# Nanobody variants against a Pontibacter protein

The target is a carboxypeptidase-like regulatory domain-containing protein from Pontibacter.

Target sequence: MILIFCSSTNSFGQNKIISGRIIDEHLNPLADAVIQTLDSTYAARADKDGYYVLKVPEETKRIKAWAVGMETETFNLSNNCEFNLILFDNIIAEFETKAEHQERYKNRKRELPRLCKEAINKGIIDKNKPCS

Starting nanobody, numbered sequentially along the chain: QVQLQESGGGLVQAGGSLRLSCAASGIGDYETVPAWYRQTPGKQRERIAIIYDGGSANYVDSVKGRFTISRDDAKNTMYLQMNSLIPEDTAVYYCNLYLIEGMSTTSFWGRGTQVTVSS

Here is the predicted structure of the unmutated complex.
């Protein structure tokens, strides 16, 4: 006798679908990038063009995204259901401490508004859009 | 196995309309999210329309107000109504179907159909 326990008793809560594109700081799509809830319970992979669709609980406010060779980052959804992401390369400088790495990454992220504007102007991503 | 087949492409004059169809088979009882992509020569392929459960849809700005994505679940078919076409809409159009399997999503593609808009 084979006992297979289907133990996923998801509570009936409302879910929402978020979607968007994941690109790098060079505006190239990030195939196979992962977007997920912070607890990793809900996850999706971006397709070869960097697009994803992810089903999450309605109350989800933050998501995490990562890809091989990229900095892992947490994002605030801010009530958006169209949500586009830029990930930065994980660049390791010789002899830097963990704190120095994080400070340098923080400084690199200051370019994010300019990169987002450029990606929108080139038609690579759209502005994020609220859930309707 | 999931199979998608586009139809309805072709040559049309600027200002005209086309309706693309995408018939799906092998999707079983899975929850699905239909989308349309297009690719212009020399450019990245872009997702131009997606329709969510509940019927709401999202579009890239370049097609908003002119294109409408829809679905007919009884026929397992999705559509893209394309109005007010301009030469810049010339591209290969691909249907895409996201299957939601529990807590994960898998994407399936059609072969593409050419749309050519002449001035």
């Amino acid at each position: 006798m084979i006992l297979i326990f289907c133990s996923s008793t998801n509570s009936f809560g409302q879910n929402k679908i978020i979607s968007g594109r994941i690109i790098d700081e060079h505006l190239n799509p990030l195939a196979d990038a992962v977007i997920q809830t912070l607890d990793s319970t809900y996850a999706a992979r971006a397709d070869k063009d960097g697009y994803y669709v992810l089903k999450v609980p309605e109350e989800t406010k933050r998501i995490k995204a990562w890809a091989v060779g990229m900095e892992t980052e947490t994002f605030n959804l801010s009530n958006n259901c169209e949500f586009n992401l830029i990930l930065f390369d994980n660049i390791i400088a010789e002899f830097e401490t963990k704190a120095e790495h994080q400070e340098r990454y923080k400084n690199r992220k200051r370019e994010l508004p300019r990169l987002c504007k450029e990606a929108i102007n080139k038609g690579i991503i759209d502005k994020n859009k609220p859930c309707s | 196995q999931v199979q998608l087949q586009e139809s309805g492409g072709g040559l049309v004059q600027a200002g005209g309309s086309l309706r693309l169809s995408c018939a799906a088979s092998g999707i079983g009882d899975y929850e699905t999210v239909p989308a349309w992509y297009r690719q212009t020569p020399g450019k990245q392929r872009e997702r131009i329309a997606i329709i969510y459960d509940g019927g709401s849809a999202n579009y890239v700005d370049s097609v908003k107000g002119r294109f409408t994505i829809s679905r007919d679940d009884a026929k397992n078919t999705m559509y893209l109504q394309m109005n007010s076409l301009i030469p810049e809409d010339t591209a290969v159009y691909y249907c895409n179907l996201y299957l939601i399997e529990g807590m994960s999503t898998t994407s399936f593609w059609g072969r593409g159909t050419q749309v050519t808009v002449s001035s």

Nothing here is measured: the structures and outcomes are all computed predictions.

## 1. E101G

Q: What is the predicted verdict on E101G, in the binder's CDR3?

A: Favourable: predicted binding improves, and the variant becomes the parent, the design on which further substitutions are made. Neither Glu101 nor Gly101 holds a steady contact with the target, but the binder's nearby Thr105 now rests against target Val53. Glycine removes a charge and frees the backbone, which may let the loop settle more comfortably.

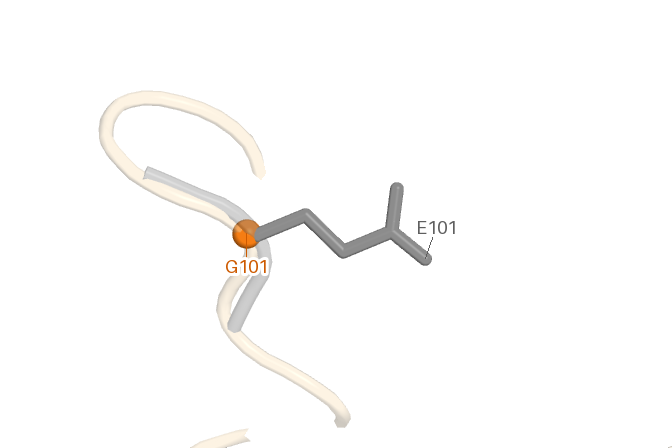
E101G is shown with the old residue in gray and the new in orange; target residues, blue in these close-ups, are too distant to appear here. Each close-up shows one of several predicted models, with close polar atoms joined by dashes; the text goes by what most predictions agree on, which may be fewer bonds.

## 2. Y52R

Q: Is Y52R, in CDR2, predicted to be an improvement on the parent?

A: Yes, an improvement, and it is carried forward. The binder's Tyr52 lies against target Ile17 and hydrogen-bonds to target Ser19. Arg52 gives up that bond but keeps Ile17 and reaches target Cys81. Elsewhere, binder Asp53 moves against Ile17, while binder Gln44 loses a hydrogen bond to the backbone of target Leu27. Arginine's long, flexible chain probably spans this patch better than a rigid ring, and its charge may suit the neighbouring target Glu82.

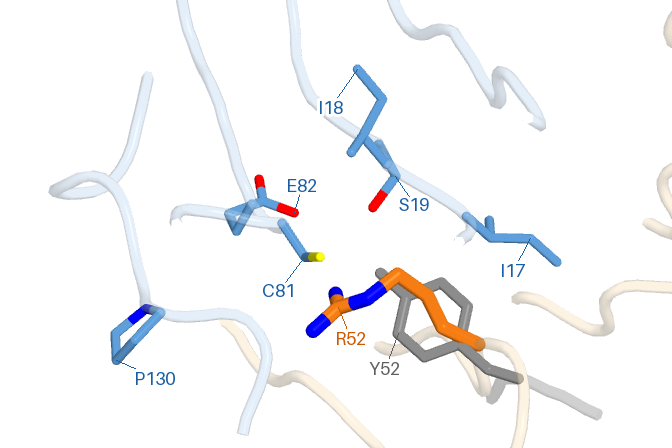
Y52R is shown with target Ile17, Ile18, Ser19, Cys81, Glu82 and Pro130.

## 3. R52L+Y98W+S104D

Q: Does R52L+Y98W+S104D, which alters CDR2 and CDR3, make a better binder in the model?

A: No, it is about the same, so the parent stays. Binder Leu52 only grazes target Ile17 and Ser19, giving up the arginine's fit against Ile17 and Cys81. Binder Trp98 extends the tyrosine's contact with target Val53 to target Asp47, Tyr51 and Tyr52. Position 104 hardly reaches target Ala43 as either serine or aspartate. The larger ring may offset the loss at 52, but these effects cannot be separated.

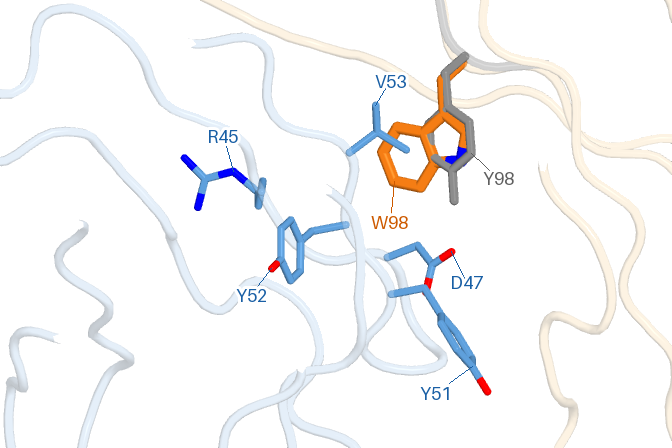
Y98W is shown with target Arg45, Asp47, Tyr51, Tyr52 and Val53.

## 4. I50S

Q: What is the predicted verdict on I50S, in CDR2?

A: Strongly unfavourable, with much weaker predicted binding, and the parent is kept. Binder Ile50 makes only glancing contact with target Ser19 and Val53, yet with serine the model cannot place the nanobody reliably. Such light contacts do not explain so large a loss. The hydrophobic bulk of isoleucine may support the surrounding binding surface in a way that a small polar residue cannot.

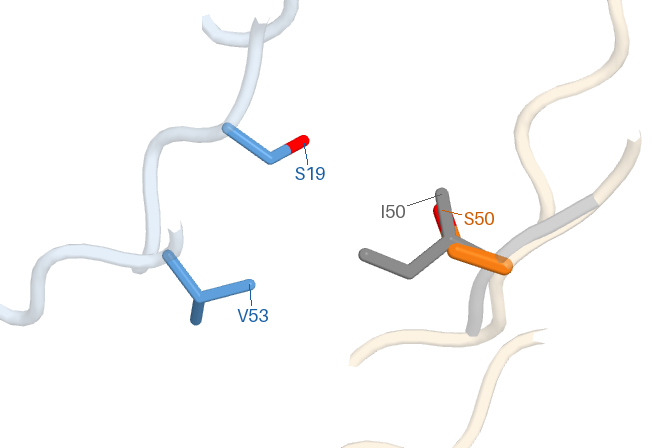
I50S is shown near target Ser19 and Val53, with the variant laid onto the parent's pose.

## 5. T105W

Q: Is T105W, in CDR3, expected to improve on the parent?

A: No, it is a step backward and is dropped. Binder Thr105 touches target Val53 and hydrogen-bonds to its backbone. Trp105 spreads over target Ala44, Val53, Leu54 and Lys55 and bonds to the backbone of Ala43 instead, while binder Tyr98 gains a hydrogen bond to target Asp47.

However, binder Met103 loses its hold on target Thr41 and Tyr42 and its backbone bond with Ala43. The bulky ring appears to win its contacts by displacing the rest of the loop.

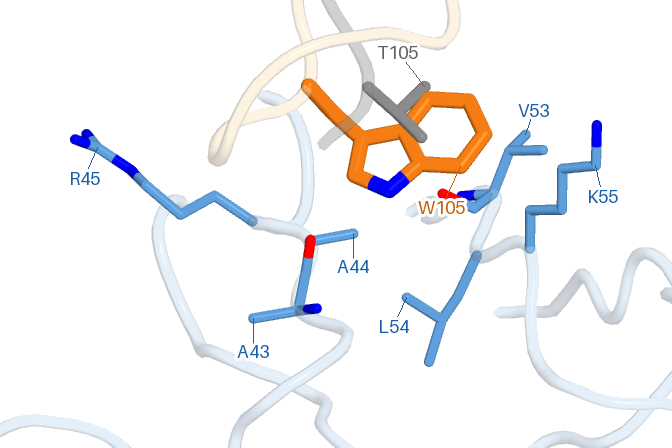
T105W is shown with target Ala43, Ala44, Arg45, Val53, Leu54 and Lys55.

## 6. Y59T

Q: Does Y59T, in CDR2, make this a better binder by prediction?

A: Yes, it does, and the variant becomes the parent. Binder position 59 hydrogen-bonds to target Lys129 through its backbone, which threonine does just as tyrosine does. The visible gain is at binder Arg52, which adds contact with target Ile18 and a hydrogen bond to target Ser19. A smaller, beta-branched residue may help this stretch of CDR2 sit better, an indirect effect.

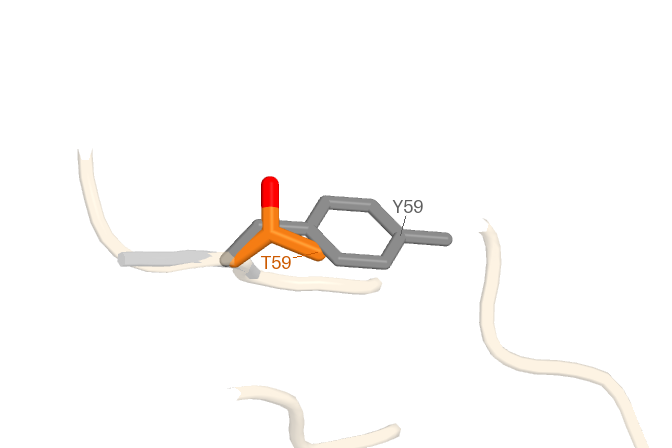
Y59T is shown with no target residue close enough to be drawn.

## 7. N58S+T105V+S107A

Q: What is the predicted verdict on N58S+T105V+S107A, across CDR2 and CDR3?

A: Strongly unfavourable, and the parent stays. Binder Asn58 lies against target Glu82 and hydrogen-bonds to both Glu82 and Lys129, whereas the shorter Ser58 retains only the bond to Glu82. Binder Val105 still touches target Val53 but has no hydroxyl to bond to its backbone. Position 107 has no lasting target contact in either form.

Elsewhere, binder Asp53 gains a bond to the backbone of target Ile17, and binder Val33 slips off target Val53. The lost hydrogen bonds are plausible causes, though this variant cannot apportion the blame.

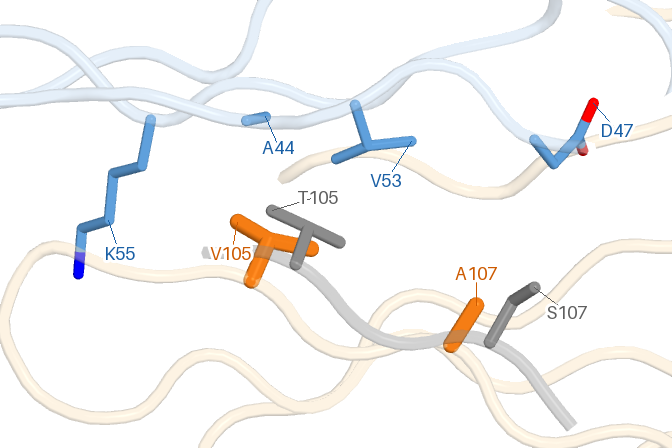
T105V and S107A are shown with target Ala44, Asp47, Val53 and Lys55.

## 8. D53N

Q: Is D53N, in CDR2, predicted to be an improvement on the parent?

A: No, it is a large step backward and is discarded. Binder Asp53 and Asn53 both rest against target Ile17, and the only contact lost is between binder Thr105 and target Val53. Since the two side chains are nearly the same shape, the negative charge may be what matters. Target Lys16 is nearby, although no salt bridge to it is seen.

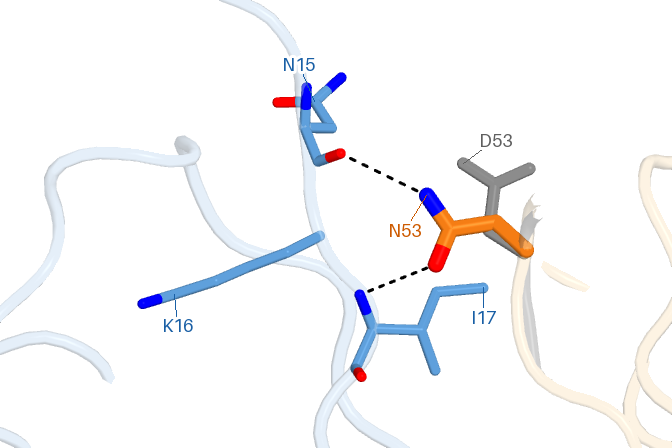
D53N is shown with target Asn15, Lys16 and Ile17.

## 9. G102R

Q: Does G102R, in CDR3, make a better binder in the model?

A: Yes, it does, and it is carried forward. Binder Gly102 has no steady target contact, while Arg102 lies against target Tyr42 and forms a backbone-to-backbone hydrogen bond with target Ala43. Target Val53 also exchanges its close packing with binder Thr105 for packing with binder Ile100. Arginine's long chain and flat tip suit an aromatic neighbour, and probably give the loop an additional anchor.

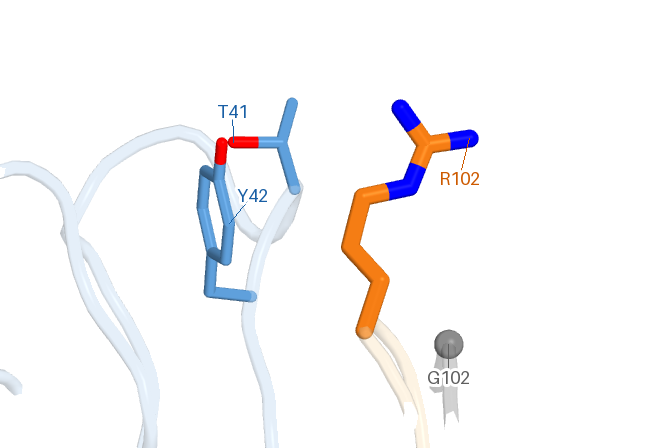
G102R is shown with target Thr41 and Tyr42.

## 10. S104H

Q: What is the predicted verdict on S104H, in CDR3?

A: Neutral. Predicted binding is essentially unchanged, so the parent stays. In this parent, binder Ser104 makes a backbone-to-backbone hydrogen bond with target Ala43, and His104 makes the same bond. That interaction needs no particular side chain, and the histidine ring finds no partner of its own.

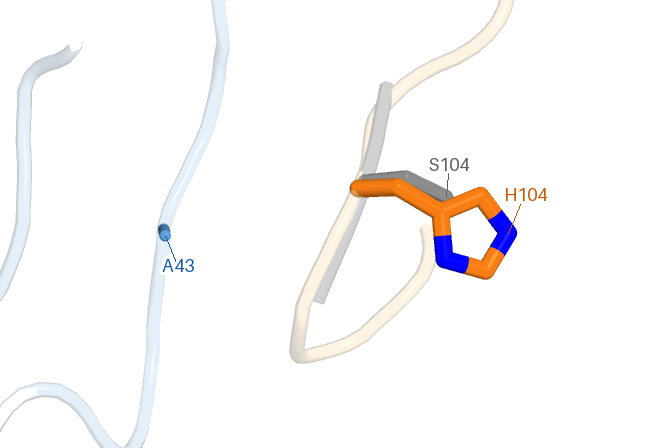
S104H is shown with target Ala43.

## 11. T105V

Q: Is T105V on its own expected to improve on the parent?

A: No, it is a step backward, and the threonine is kept. Binder Val105 nestles against target Ala44 and Val53 but loses the hydrogen bond to the Val53 backbone. Binder Val33 and Ile100 also come away from Val53, and binder Arg102 from target Tyr42.

Valine is close to threonine in shape, with a methyl in place of the hydroxyl. Tryptophan forfeits the same bond, so the hydroxyl probably helps hold CDR3 in position.

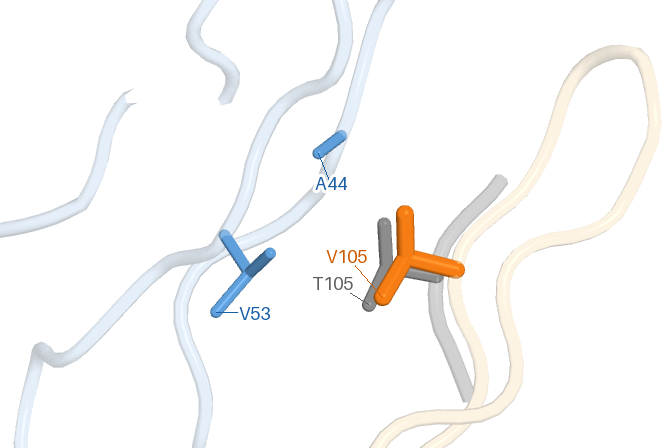
T105V is shown with target Ala44 and Val53.

## 12. Y98F

Q: Does Y98F, in CDR3, make this a better binder by prediction?

A: No, it is much the same, and the parent stays. Binder Phe98 covers target Val53 as Tyr98 does, which suggests that the nonpolar ring is the useful part and the hydroxyl is dispensable. Binder Ile100 shifts from target Val53 to Ile17, and binder Arg102 loses its packing with target Tyr42, with no clear net effect.

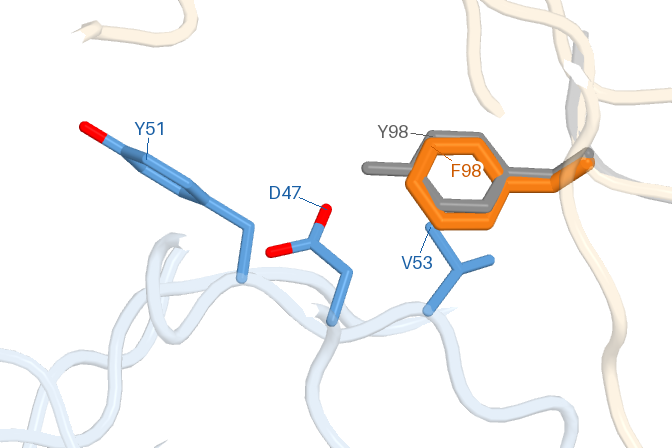
Y98F is shown with target Asp47, Tyr51 and Val53.

## 13. D53W

Q: What is the predicted verdict on D53W, in CDR2?

A: Strongly unfavourable, with much weaker predicted binding, so the aspartate stays. Binder Trp53 touches target Ile17 as Asp53 does, but its large ring gains no new partner, and binder Arg52 loses contact with target Ile18. Both the similarly sized asparagine and the much larger tryptophan do badly, which points to the missing carboxylate more than to bulk.

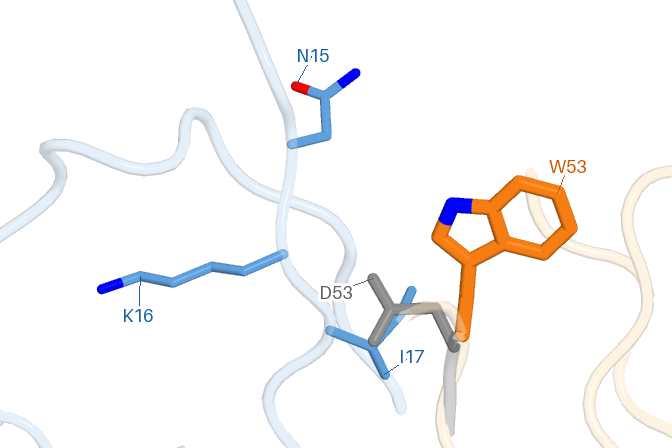
D53W is shown with target Asn15, Lys16 and Ile17.

## 14. D53Y+M103L+S104I

Q: Is D53Y+M103L+S104I, across CDR2 and CDR3, predicted to improve on the parent?

A: No, it is a step backward and is not kept. Binder Tyr53 preserves the contact with target Ile17, and binder Leu103 preserves the methionine's contact with target Thr41. Binder Ile104 only brushes target Ala43, losing the serine's backbone bond. The result fits the other losses of Asp53, but the CDR3 substitutions may also contribute.

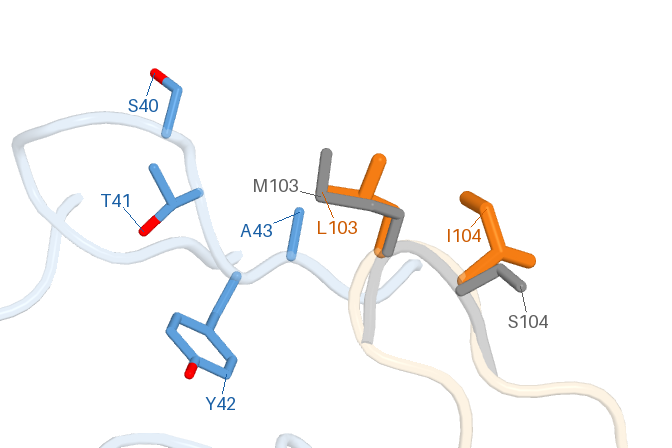
M103L and S104I are shown with target Ser40, Thr41, Tyr42 and Ala43.

## 15. T59Y

Q: Does T59Y, which restores the starting CDR2 residue, make a better binder in the model?

A: No, a worse one, and Thr59 stays. The binder's backbone bond to target Lys129 is present with either residue, and binder Glu31 even gains packing against target Lys55. The contacts therefore do not explain the decline. Still, it agrees with variant 6: threonine is preferred to tyrosine here in both backgrounds.

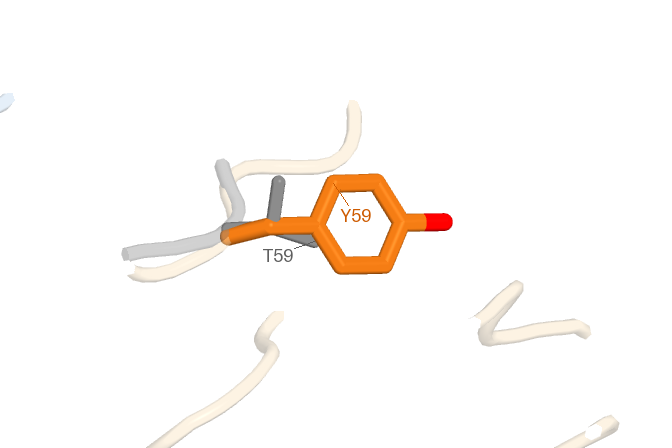
T59Y is shown with no target residue near enough to appear.

## 16. Y30S+Y98M+I100V

Q: What is the predicted verdict on Y30S+Y98M+I100V, across CDR1 and CDR3?

A: Favourable: predicted binding improves, and all three substitutions are carried forward. Binder position 30 has no steady target contact before or after. Binder Met98 takes over the tyrosine's contact with target Val53. Binder Val100 also stays on Val53, but replaces the isoleucine's packing against target Lys55 with a hydrogen bond from its own backbone.

Elsewhere, binder Met103 adds contacts with target Tyr42 and Ala43, and binder Asp61 with target Asp126, while binder Glu31 loses its salt bridge to Lys55. Slimmer side chains may let CDR3 lie closer to the target, but no single substitution can be credited.

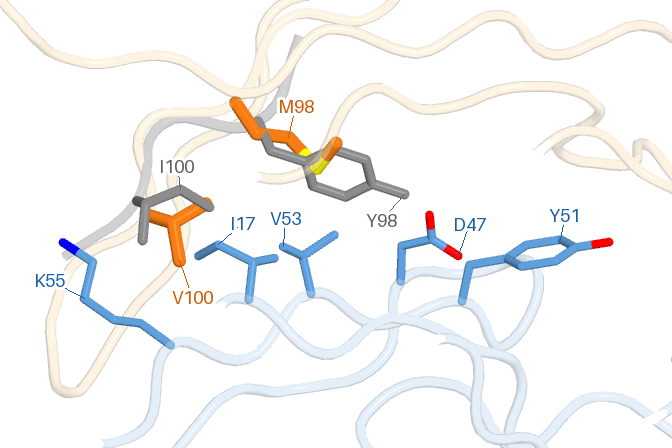
I100V and Y98M are shown with target Ile17, Asp47, Tyr51, Val53 and Lys55.

## 17. V33Q+R52W+N58Y

Q: Is V33Q+R52W+N58Y, across CDR1 and CDR2, expected to improve on the parent?

A: No, it is a large step backward, and the parent stays. Binder Arg52 by now lies along target Ile17, Ile18, Ser19 and Cys81, with a hydrogen bond to Ser19 and a salt bridge to Glu82. Trp52 keeps only Ile17. Binder Tyr58 rests against target Glu82 and Lys129 and bonds to Asp126, but loses the asparagine's hydrogen bonds to Glu82 and Lys129. Binder Gln33 meets target Val53 more fully than the valine does.

Binder Glu31 regains its salt bridge to target Lys55, but binder Val100 loses its bond to that lysine. Binder Asp61 and Met103 lose their packing with target Asp126 and Thr41, respectively. Dismantling the polar network around Glu82 is a likely cause, though the substitutions are not tested separately.

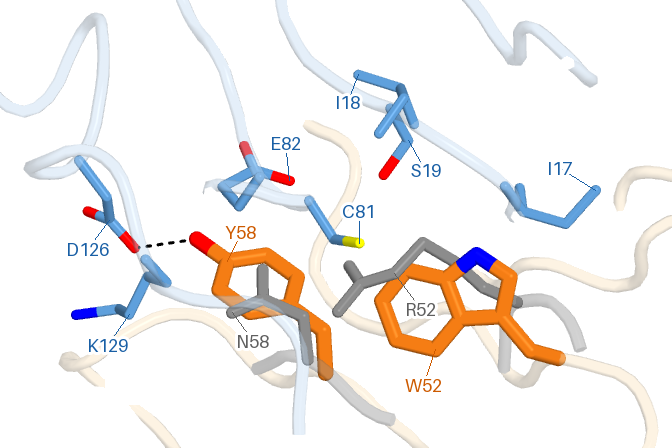
R52W and N58Y are shown with target Ile17, Ile18, Ser19, Cys81, Glu82, Asp126 and Lys129.

## 18. S104F

Q: Does S104F, in CDR3, make this a better binder by prediction?

A: No, it is about the same, so the serine remains. In this parent, binder Ser104 only skims target Ala43, and Phe104 does no more. Binder Glu31 recovers its salt bridge to target Lys55 without clear benefit. As with histidine, the ring seems to find nothing to grip.

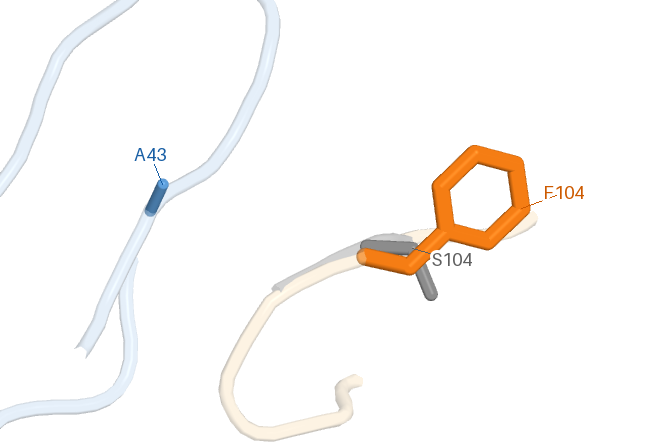
S104F is shown with target Ala43.

## The final design

The best design overall is variant 16, which carries Y30S+Y52R+Y59T+Y98M+I100V+E101G+G102R. It is predicted to bind far better than the starting nanobody, and its interface is modelled with confidence.

Final sequence: QVQLQESGGGLVQAGGSLRLSCAASGIGDSETVPAWYRQTPGKQRERIAIIRDGGSANTVDSVKGRFTISRDDAKNTMYLQMNSLIPEDTAVYYCNLMLVGRMSTTSFWGRGTQVTVSS

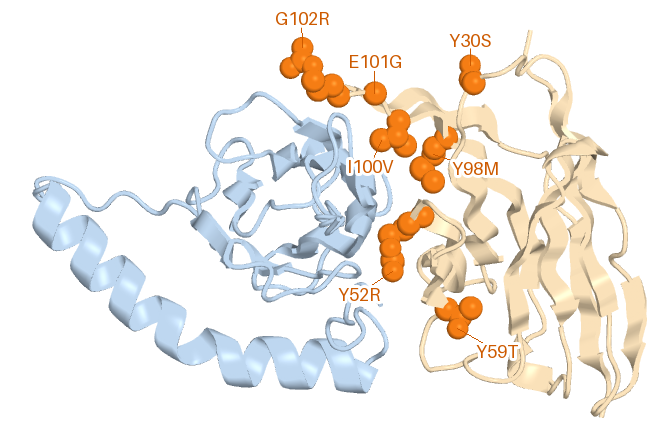
The final complex is shown with the target in pale blue, the binder in pale orange and side chains that differ from the start as orange spheres.

## What this target wants

In CDR2, the predictions favor long reach and polar complementarity. Binder Arg52 spans target Ile17 to Ser19 and Cys81 and pairs with Glu82, while binder Asn58 bridges target Glu82 and Lys129. Position 53 does best as aspartate, which in the final model bonds to the backbone of target Ile17. Threonine beats tyrosine at 59, and Ile50 appears important despite its light contacts.

In CDR3, they favor nonpolar side chains at 98 and 100 against target Val53, with Arg102 and Met103 along target Thr41 to Ala43. Glycine is preferred to glutamate at 101. Threonine outperforms valine and tryptophan at 105, although it is not among the final model's main contacts. Position 104 tolerates rings but gains nothing from them.

The unchanged framework also carries much of the modelled interface. Binder Tyr37 bonds to target Asp47, Gln44 to target Arg21, and Arg47 to the backbone of target Gly20 and Tyr52. Binder Arg45 and Asp61 form salt bridges with target Asp49 and Lys129, respectively. No variant tests these positions.

The predictions argue against removing the charge at binder position 53, shrinking Ile50 to serine, replacing Arg52 and Asn58 together with aromatics, or trading the hydroxyl at 105 for extra hydrophobic contact.